The starting design is an antibody Fv against the thiamine biosynthesis protein ThiS from Chloroflexota, and the modelling cannot place it on the target with any confidence. All structures here are computed, so every effect on binding is a prediction rather than a measurement.

Target: MEVIINGKATEIHQSMSIVDYLTSIGFDKKVSIAVAINGEIIPKGEYGETQLKTGDSMEVVRAIGGG

Starting design: VH: EVQLQQSGAEIVRSGASVKLSCAASGFSFDKLLIHWVKQRPEQGLEWIGWIAQDDVVIAYAPKFQGKATMTADTSSNTAYLQLSRLTSEDTAVYFCNGRRRSRRAPKNNYWGQGTTLTVSS VL: DVLMTQTPLSLPVSLGDQASISCRSSQSLLRSDGGQSLEWYLQKPGQSPKLLIYKVSNRFSGVPDRFSGSGSGTDFTLKISRVEAEDLGVYYCFQKRILNSTFGGGTKLEIK

Predicted starting complex, target first:
């Protein structure tokens, strides 16, 4: 299925959560990030419950120390 | 019913620090995204930043980096805004705004009543 | 920072008039999904702001249908089809980005 990640069309496996995606790209858990789906900020504790859907726009950015 | 109750008005001397609070009731505080907003007398709204309590992820507007410190205590359902090295420019009403993630649309948008901070010289 | 410029700064009206408030962003707000995280707020004197419109054109719960939002890219408009006394106050547009959100400067809707 296709999603837009940081403005780039990206093919991902069906039924992936945010945490599944981050794991699939080898994300280092020590890096602080912020994630938004379709303009809505997702708390980190909800990454495992938040499923990505075809046509979603996700922004993943480094949260650099309070700002 | 969800309510955000902010701490009472403060008068603080220039150069000092102050810590303002925003307490949530009627909802799981750990599921709220808390924004802080500043409004100087007879001026518009300024976004300070947001904090997500369940993982302590924080973003600040560049203007407030180094001035504002946001924290939260999930055991007391309270978010805090600390302002340091106070000047007359910090005299303002400060609002907290709580938002819950919803399925791609805002489901909730709660505002505290505001806290008036006066910085005296 | 994305600068949000509102016009007019003050909008005097008679009750029953149509009102139109403009908001312009210094950068396109268009996301890759075609959506735009632009909101409109009303602040009445002595009160906290209240959400009226989200994602450009969607009315928040309880907001009367005389309020409508439109626009795309850098140019956005809030319209009030028939102004009522309860609509008076200051209107703000707000762009929501994950690391830096910004308010417009405000438009005061007031009686002529």

Numbering is sequential along each chain. Binder residues are marked heavy or light, and all others belong to the target.

## Round 1

Next to the starting design, the heavy K31R + heavy K107V + light G35P variant is predicted to bind worse. The edits keep a positive charge in CDR-H1, remove one from CDR-H3 and put a rigid proline in CDR-L1. Neither design settles into a reliable pose, so contacts cannot explain the loss.

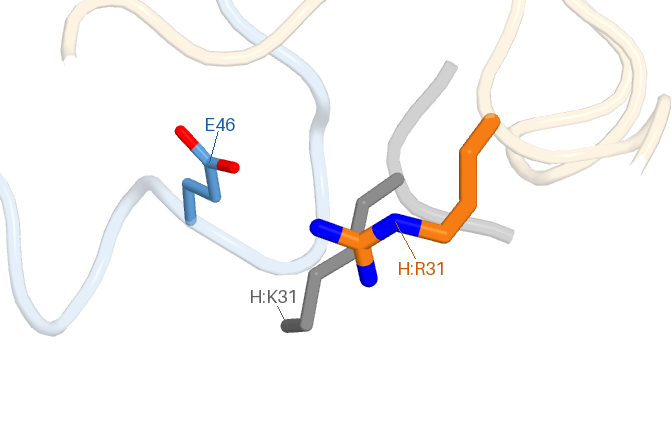
Heavy K31R and target E46, with the old side chain in gray, the new one in orange and target residues in blue. Dashes in these pictures mark polar contacts in a single prediction; the text goes by what most predictions agree on, which may be fewer bonds.

## Round 2

Against the starting design, heavy L33W + heavy D54G + light R31M is predicted to make a poorer binder. CDR-H1 gains a bulky ring, while CDR-H2 and CDR-L1 each lose a charge. The placement remains too uncertain to say which matters.

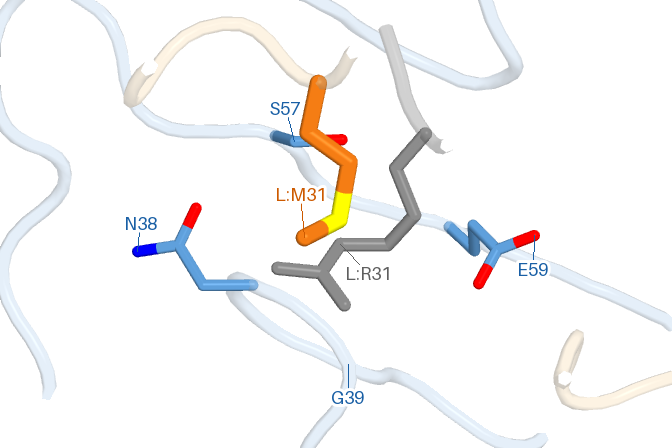
Light R31M with target N38, G39, S57 and E59.

## Round 3

What heavy W50Y + heavy D54Y does, in the model, is reduce binding. Two tyrosines in CDR-H2 still produce no dependable interface, and the starting design remains the best design so far.

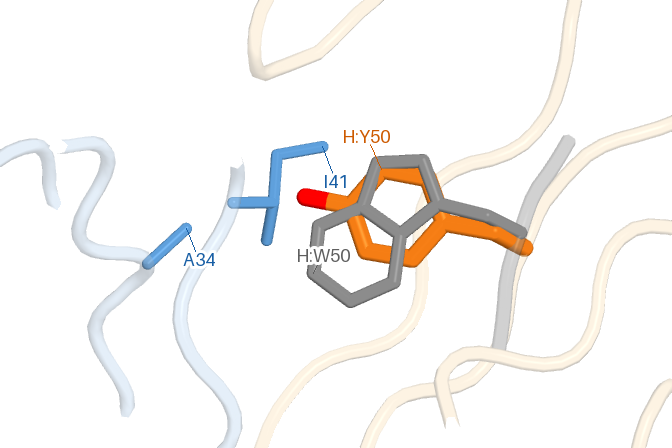
Heavy W50Y with target A34 and I41.

## Round 4

Introducing heavy R101F + light R31D + light D33N is expected to leave binding about the same. Contacts do emerge: heavy F101 in CDR-H3 rests against E40 and I42, while in CDR-L1, light N33 meets S57 and light D31 grazes E59. They bring no clear gain, and the edits are not kept.

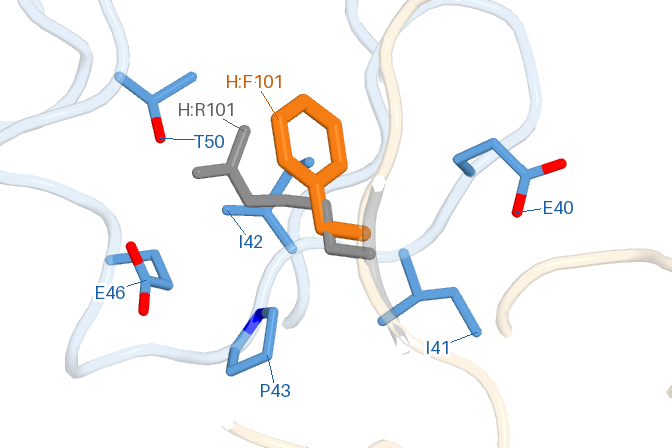
Heavy R101F with target E40, I41, I42, P43, E46 and T50.

## Round 5

Compared with the starting design, the heavy K31R + heavy I58A + heavy K107V variant is predicted to bind far better, and all three edits carry forward. A defined pose appears. Heavy R31 forms a salt bridge with E46 on a short target helix, and heavy A58 in CDR-H2 makes a backbone-to-backbone hydrogen bond with I64 in the target's tail. Heavy V107 makes no lasting contact.

Round 1 shared two of these edits, so the difference lies in adding heavy I58A, omitting light G35P, or both. A smaller side chain at heavy 58 may let the backbones approach each other.

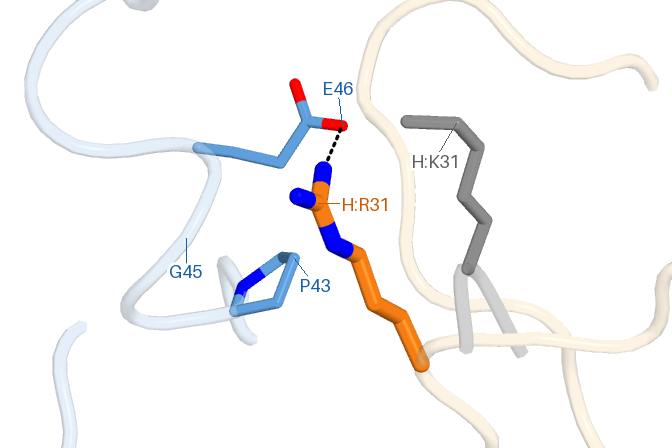
Heavy K31R with target P43, G45 and E46.

## Round 6

Against the best design so far, heavy L33I + heavy R104P + light K96Y is predicted to make a better binder, and the set is kept. Heavy I33 preserves the leucine's hydrophobic contact with I41. Heavy 104 stays clear of the target, though proline may stiffen CDR-H3.

In CDR-L3, light 96 trades a salt bridge with E40 for a glancing contact with G39. Heavy R103 also lets go of Q51 and D56, and light I98 of I41. With these losses, the contacts do not explain the gain.

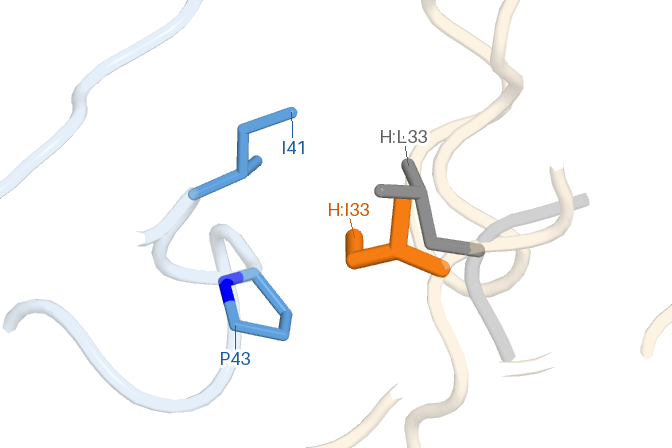
Heavy L33I with target I41 and P43.

## Round 7

The predicted effect of heavy F29I + heavy R101Y + light G35P is a large drop in binding. Heavy 101 lies against E40 before and after, and the other two positions stay off the target, yet the pose shifts.

Heavy D54 loses its hydrogen bond to the G45 backbone, heavy D55 leaves K44, and heavy V56 loses its backbone bond with G66. New contacts with P43, K44 and E46 do not compensate. Heavy F29 or light G35 may support loop shape, but neither is tested alone.

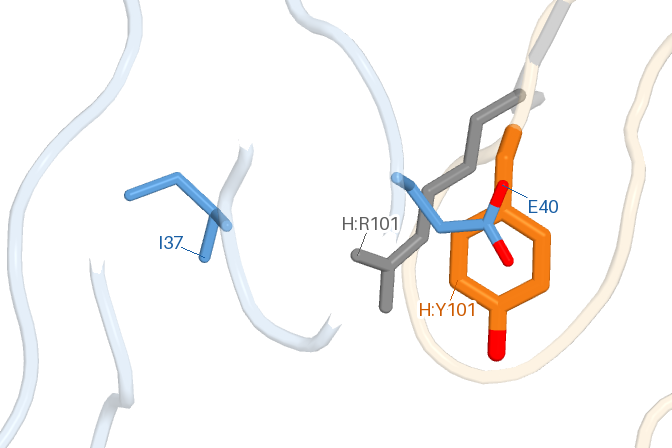
Heavy R101Y with target I37 and E40.

## Round 8

Introducing heavy D54L + heavy R101N + light I98L is expected to lower binding sharply. Heavy L54 touches K44, but its side chain cannot replace the aspartate's hydrogen bond to the G45 backbone. Light I98 covers A34, V35, A36, E59 and V61 across two target strands, whereas leucine keeps only E59, suggesting that branching shape matters here.

The bond between heavy A58 and I64 also disappears. These losses seem to outweigh a new hydrogen bond from heavy N101 to the I41 backbone and a restored salt bridge between heavy R103 and D56.

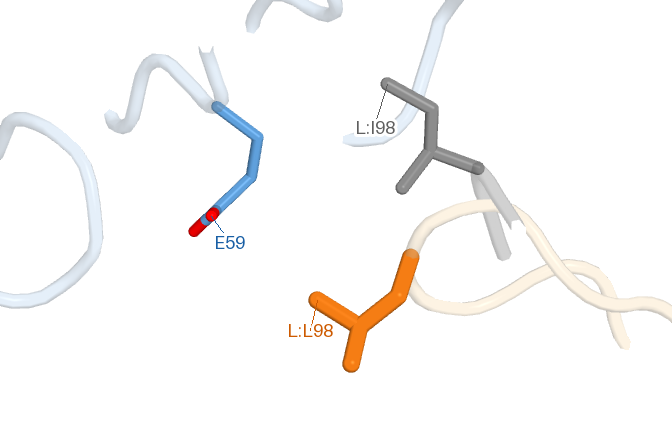
Light I98L with target E59, the old binder laid onto the new pose.

## Round 9

Next to the best design so far, the heavy R31N + heavy I33L variant is predicted to bind far worse. Heavy R31 lies along G45 and E46, while the shorter, neutral asparagine only brushes P43 and E46. Heavy 33 touches I41 either way.

Elsewhere, hydrogen bonds from heavy D54 to G45 and light S32 to S57 vanish, although heavy D55 gains one to K44. Losing a long, positive side chain beside a glutamate is a plausible cause, but the leucine may contribute.

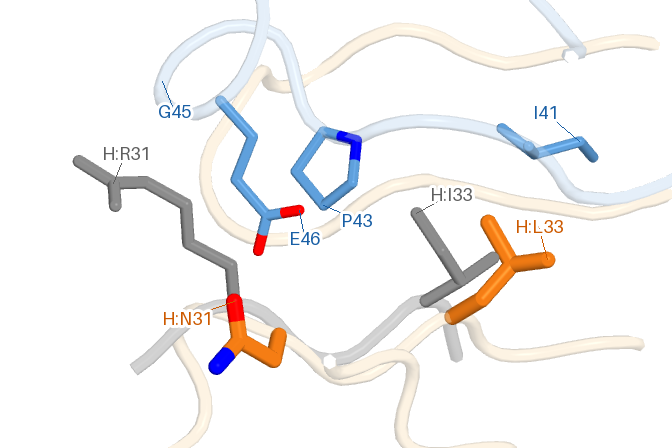
Heavy R31N and heavy I33L with target I41, P43, G45 and E46.

## Round 10

Against the best design so far, heavy V56G + heavy R101Y is predicted to give a better binder, and both edits carry forward. Heavy 56 gives up its backbone bond with G66 and now only skims I64, G65 and G66, while neighboring heavy D55 gains a backbone bond with G67. Glycine may let CDR-H2 fit the tail differently.

Heavy Y101 keeps the contact with E40, and heavy R100 gains a salt bridge with E46. The same tyrosine was in the losing set of round 7, so its accompanying edits evidently matter.

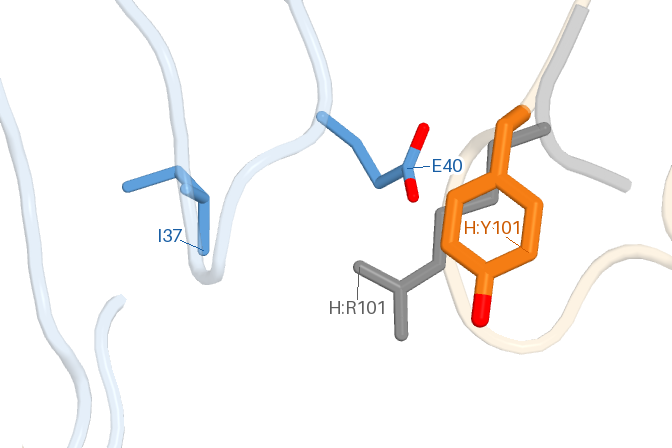
Heavy R101Y with target I37 and E40.

## Round 11

What heavy W50L + heavy D54M + heavy V57H does, by prediction, is greatly reduce binding. Heavy L50 keeps I41 but loses the tryptophan's reach to A34. Heavy M54 drops away from the target, giving up the aspartate's contact with P43 and its hydrogen bonds to the K44 and G45 backbone.

Heavy H57 moves from G66 to S32 and A63, and the backbone bonds from heavy D55 and heavy A58 to the tail both break. Despite new contacts from heavy I33 and heavy Q53, CDR-H2 appears to have lost its anchors.

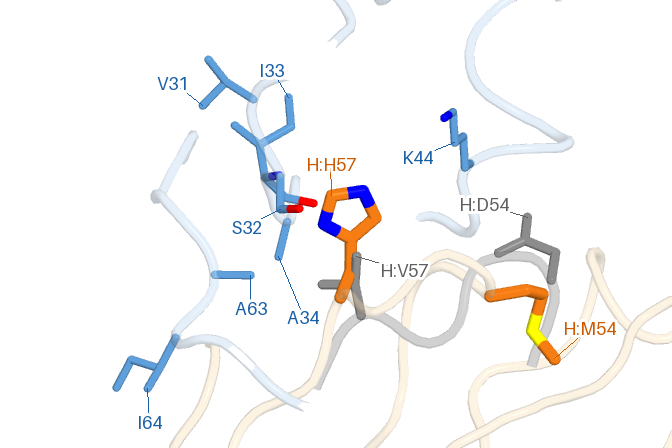
Heavy V57H and heavy D54M with target V31, S32, I33, A34, K44, A63 and I64.

## Round 12

Introducing heavy Q53A + light D33N + light G35P is expected to leave binding essentially intact, and the set is not kept. Heavy 53 and light 35 remain off the target. Light 33 moves from N38 and S57 to hydrogen bond with the G55 backbone.

Light R31 loses N38 and G39, and light S32 its bond to S57, while heavy S102 gains one to E46. The exchanges may roughly cancel. The proline is tolerated here, which cautions against blaming it alone for earlier losses.

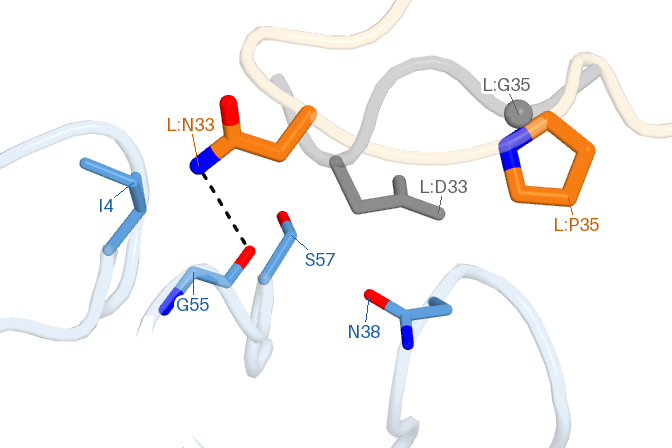
Light D33N and light G35P with target I4, N38, G55 and S57.

## Round 13

Next to the best design so far, the light D33N + light L99M variant is predicted to bind about equally well, so nothing carries forward. Light N33 hydrogen bonds to N38 and the G55 backbone, but light S32 again loses its bond to S57. Light M99 covers V61 as the leucine does, suggesting that either hydrophobic side chain serves.

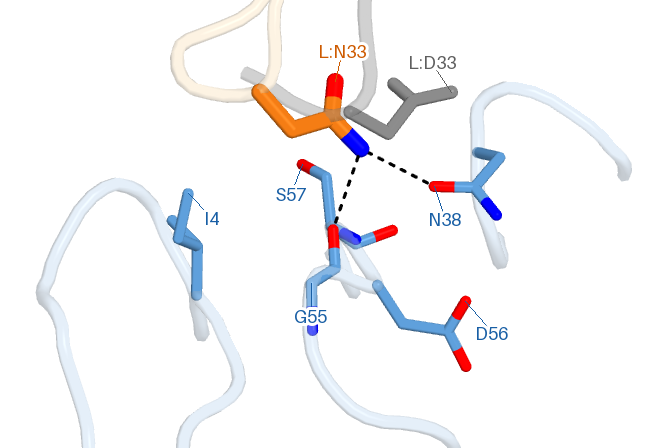
Light D33N with target I4, N38, G55, D56 and S57.

## Round 14

Against the best design so far, heavy R103S + heavy N108L + light G35P is predicted to make a poorer binder. Although it sits near the like charge of K53, heavy R103 forms a salt bridge with D56 and a hydrogen bond to the Q51 backbone. The short serine makes neither, a likely source of the loss.

The other edited positions stay off the target, but light R31 and light S32 lose contacts with G39, I4 and S57, so CDR-L1 may share the blame.

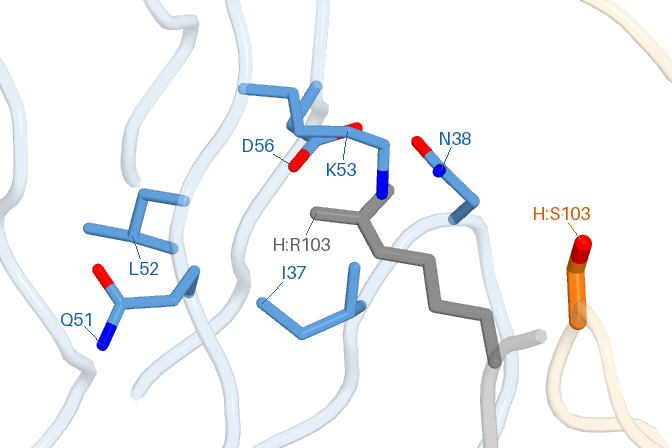
Heavy R103S with target I37, N38, Q51, L52, K53 and D56.

## Round 15

In the model, heavy A58G + heavy Y101W + light Y96D reduces binding. Heavy G58 retains the backbone bond with I64, and heavy W101 extends beyond E40 to I37 and I42. Light Y96, which in the best design so far lies against E40 and hydrogen bonds to it, becomes an aspartate that merely grazes G39. A negative charge near E40 could outweigh the larger ring's added contact, though no edit is isolated.

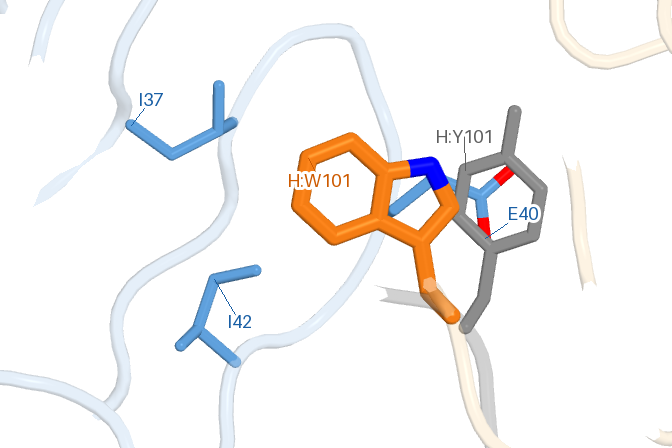
Heavy Y101W with target I37, E40 and I42.

## Round 16

Introducing heavy S102R + light S32N + light Y96H is expected to leave binding roughly unchanged, and the edits are not kept. Heavy R102 adds a salt bridge with E49 where serine had no lasting contact. Light N32 keeps I4 but loses the bond to S57, and light H96 bonds to the G39 backbone instead of E40. Light K55 also loses its salt bridge with E40, so gains and losses may balance.

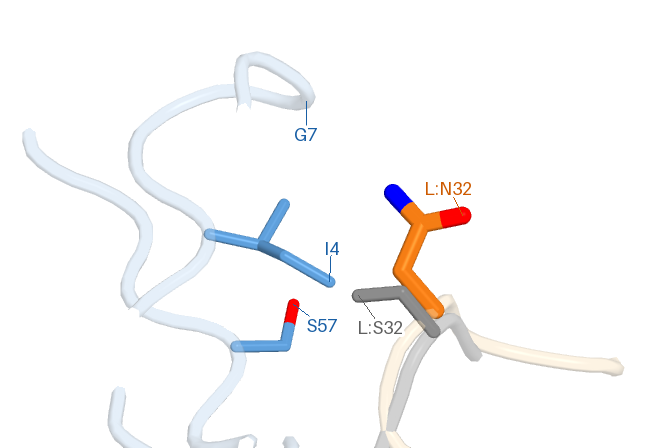
Light S32N with target I4, G7 and S57.

## The resulting design

The best overall is the round 10 design, with a confidently modelled interface and far better predicted binding than the start. It carries heavy K31R + L33I + V56G + I58A + R101Y + R104P + K107V and light K96Y.

Final design: VH: EVQLQQSGAEIVRSGASVKLSCAASGFSFDRLIIHWVKQRPEQGLEWIGWIAQDDGVAAYAPKFQGKATMTADTSSNTAYLQLSRLTSEDTAVYFCNGRRYSRPAPVNNYWGQGTTLTVSS VL: DVLMTQTPLSLPVSLGDQASISCRSSQSLLRSDGGQSLEWYLQKPGQSPKLLIYKVSNRFSGVPDRFSGSGSGTDFTLKISRVEAEDLGVYYCFQYRILNSTFGGGTKLEIK

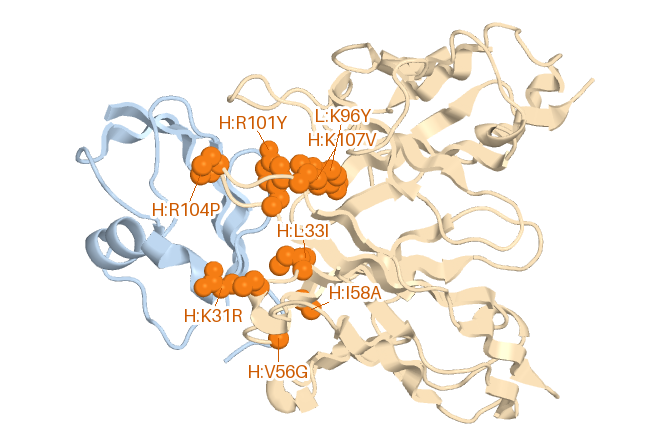
The whole final complex, with the target in pale blue, the binder in pale orange and side chains that differ from the start as orange spheres.

## What this target wants

The predictions favor long, positive side chains facing the target's acidic residues: heavy R31 at E46 and E49, heavy R100 at E46, heavy R103 at D56 and light K55 at E40. They also favor tyrosines beside E40, at heavy 101 and light 96.

The hydrophobic center is best served by heavy I33 and heavy W50 at I41, light I98 across A34 to A36 and V61, and leucine or methionine at light 99. In CDR-H2, the favored arrangement has heavy D54 bonding to the K44 and G45 backbone, with small residues at heavy 56 and 58. Heavy D55 and heavy A58 hold the tail through backbone bonds, and framework heavy Y60 rests on I64. CDR-L1 appears more forgiving, exchanging polar contacts around N38 and S57 with little predicted effect.

The changes to avoid are hydrophobic replacements for heavy D54, shorter side chains at heavy 31, 50 or 103, leucine at light 98 and an acid at light 96. Each was tried alongside other edits, so these cautions are inferences from the modelled combinations.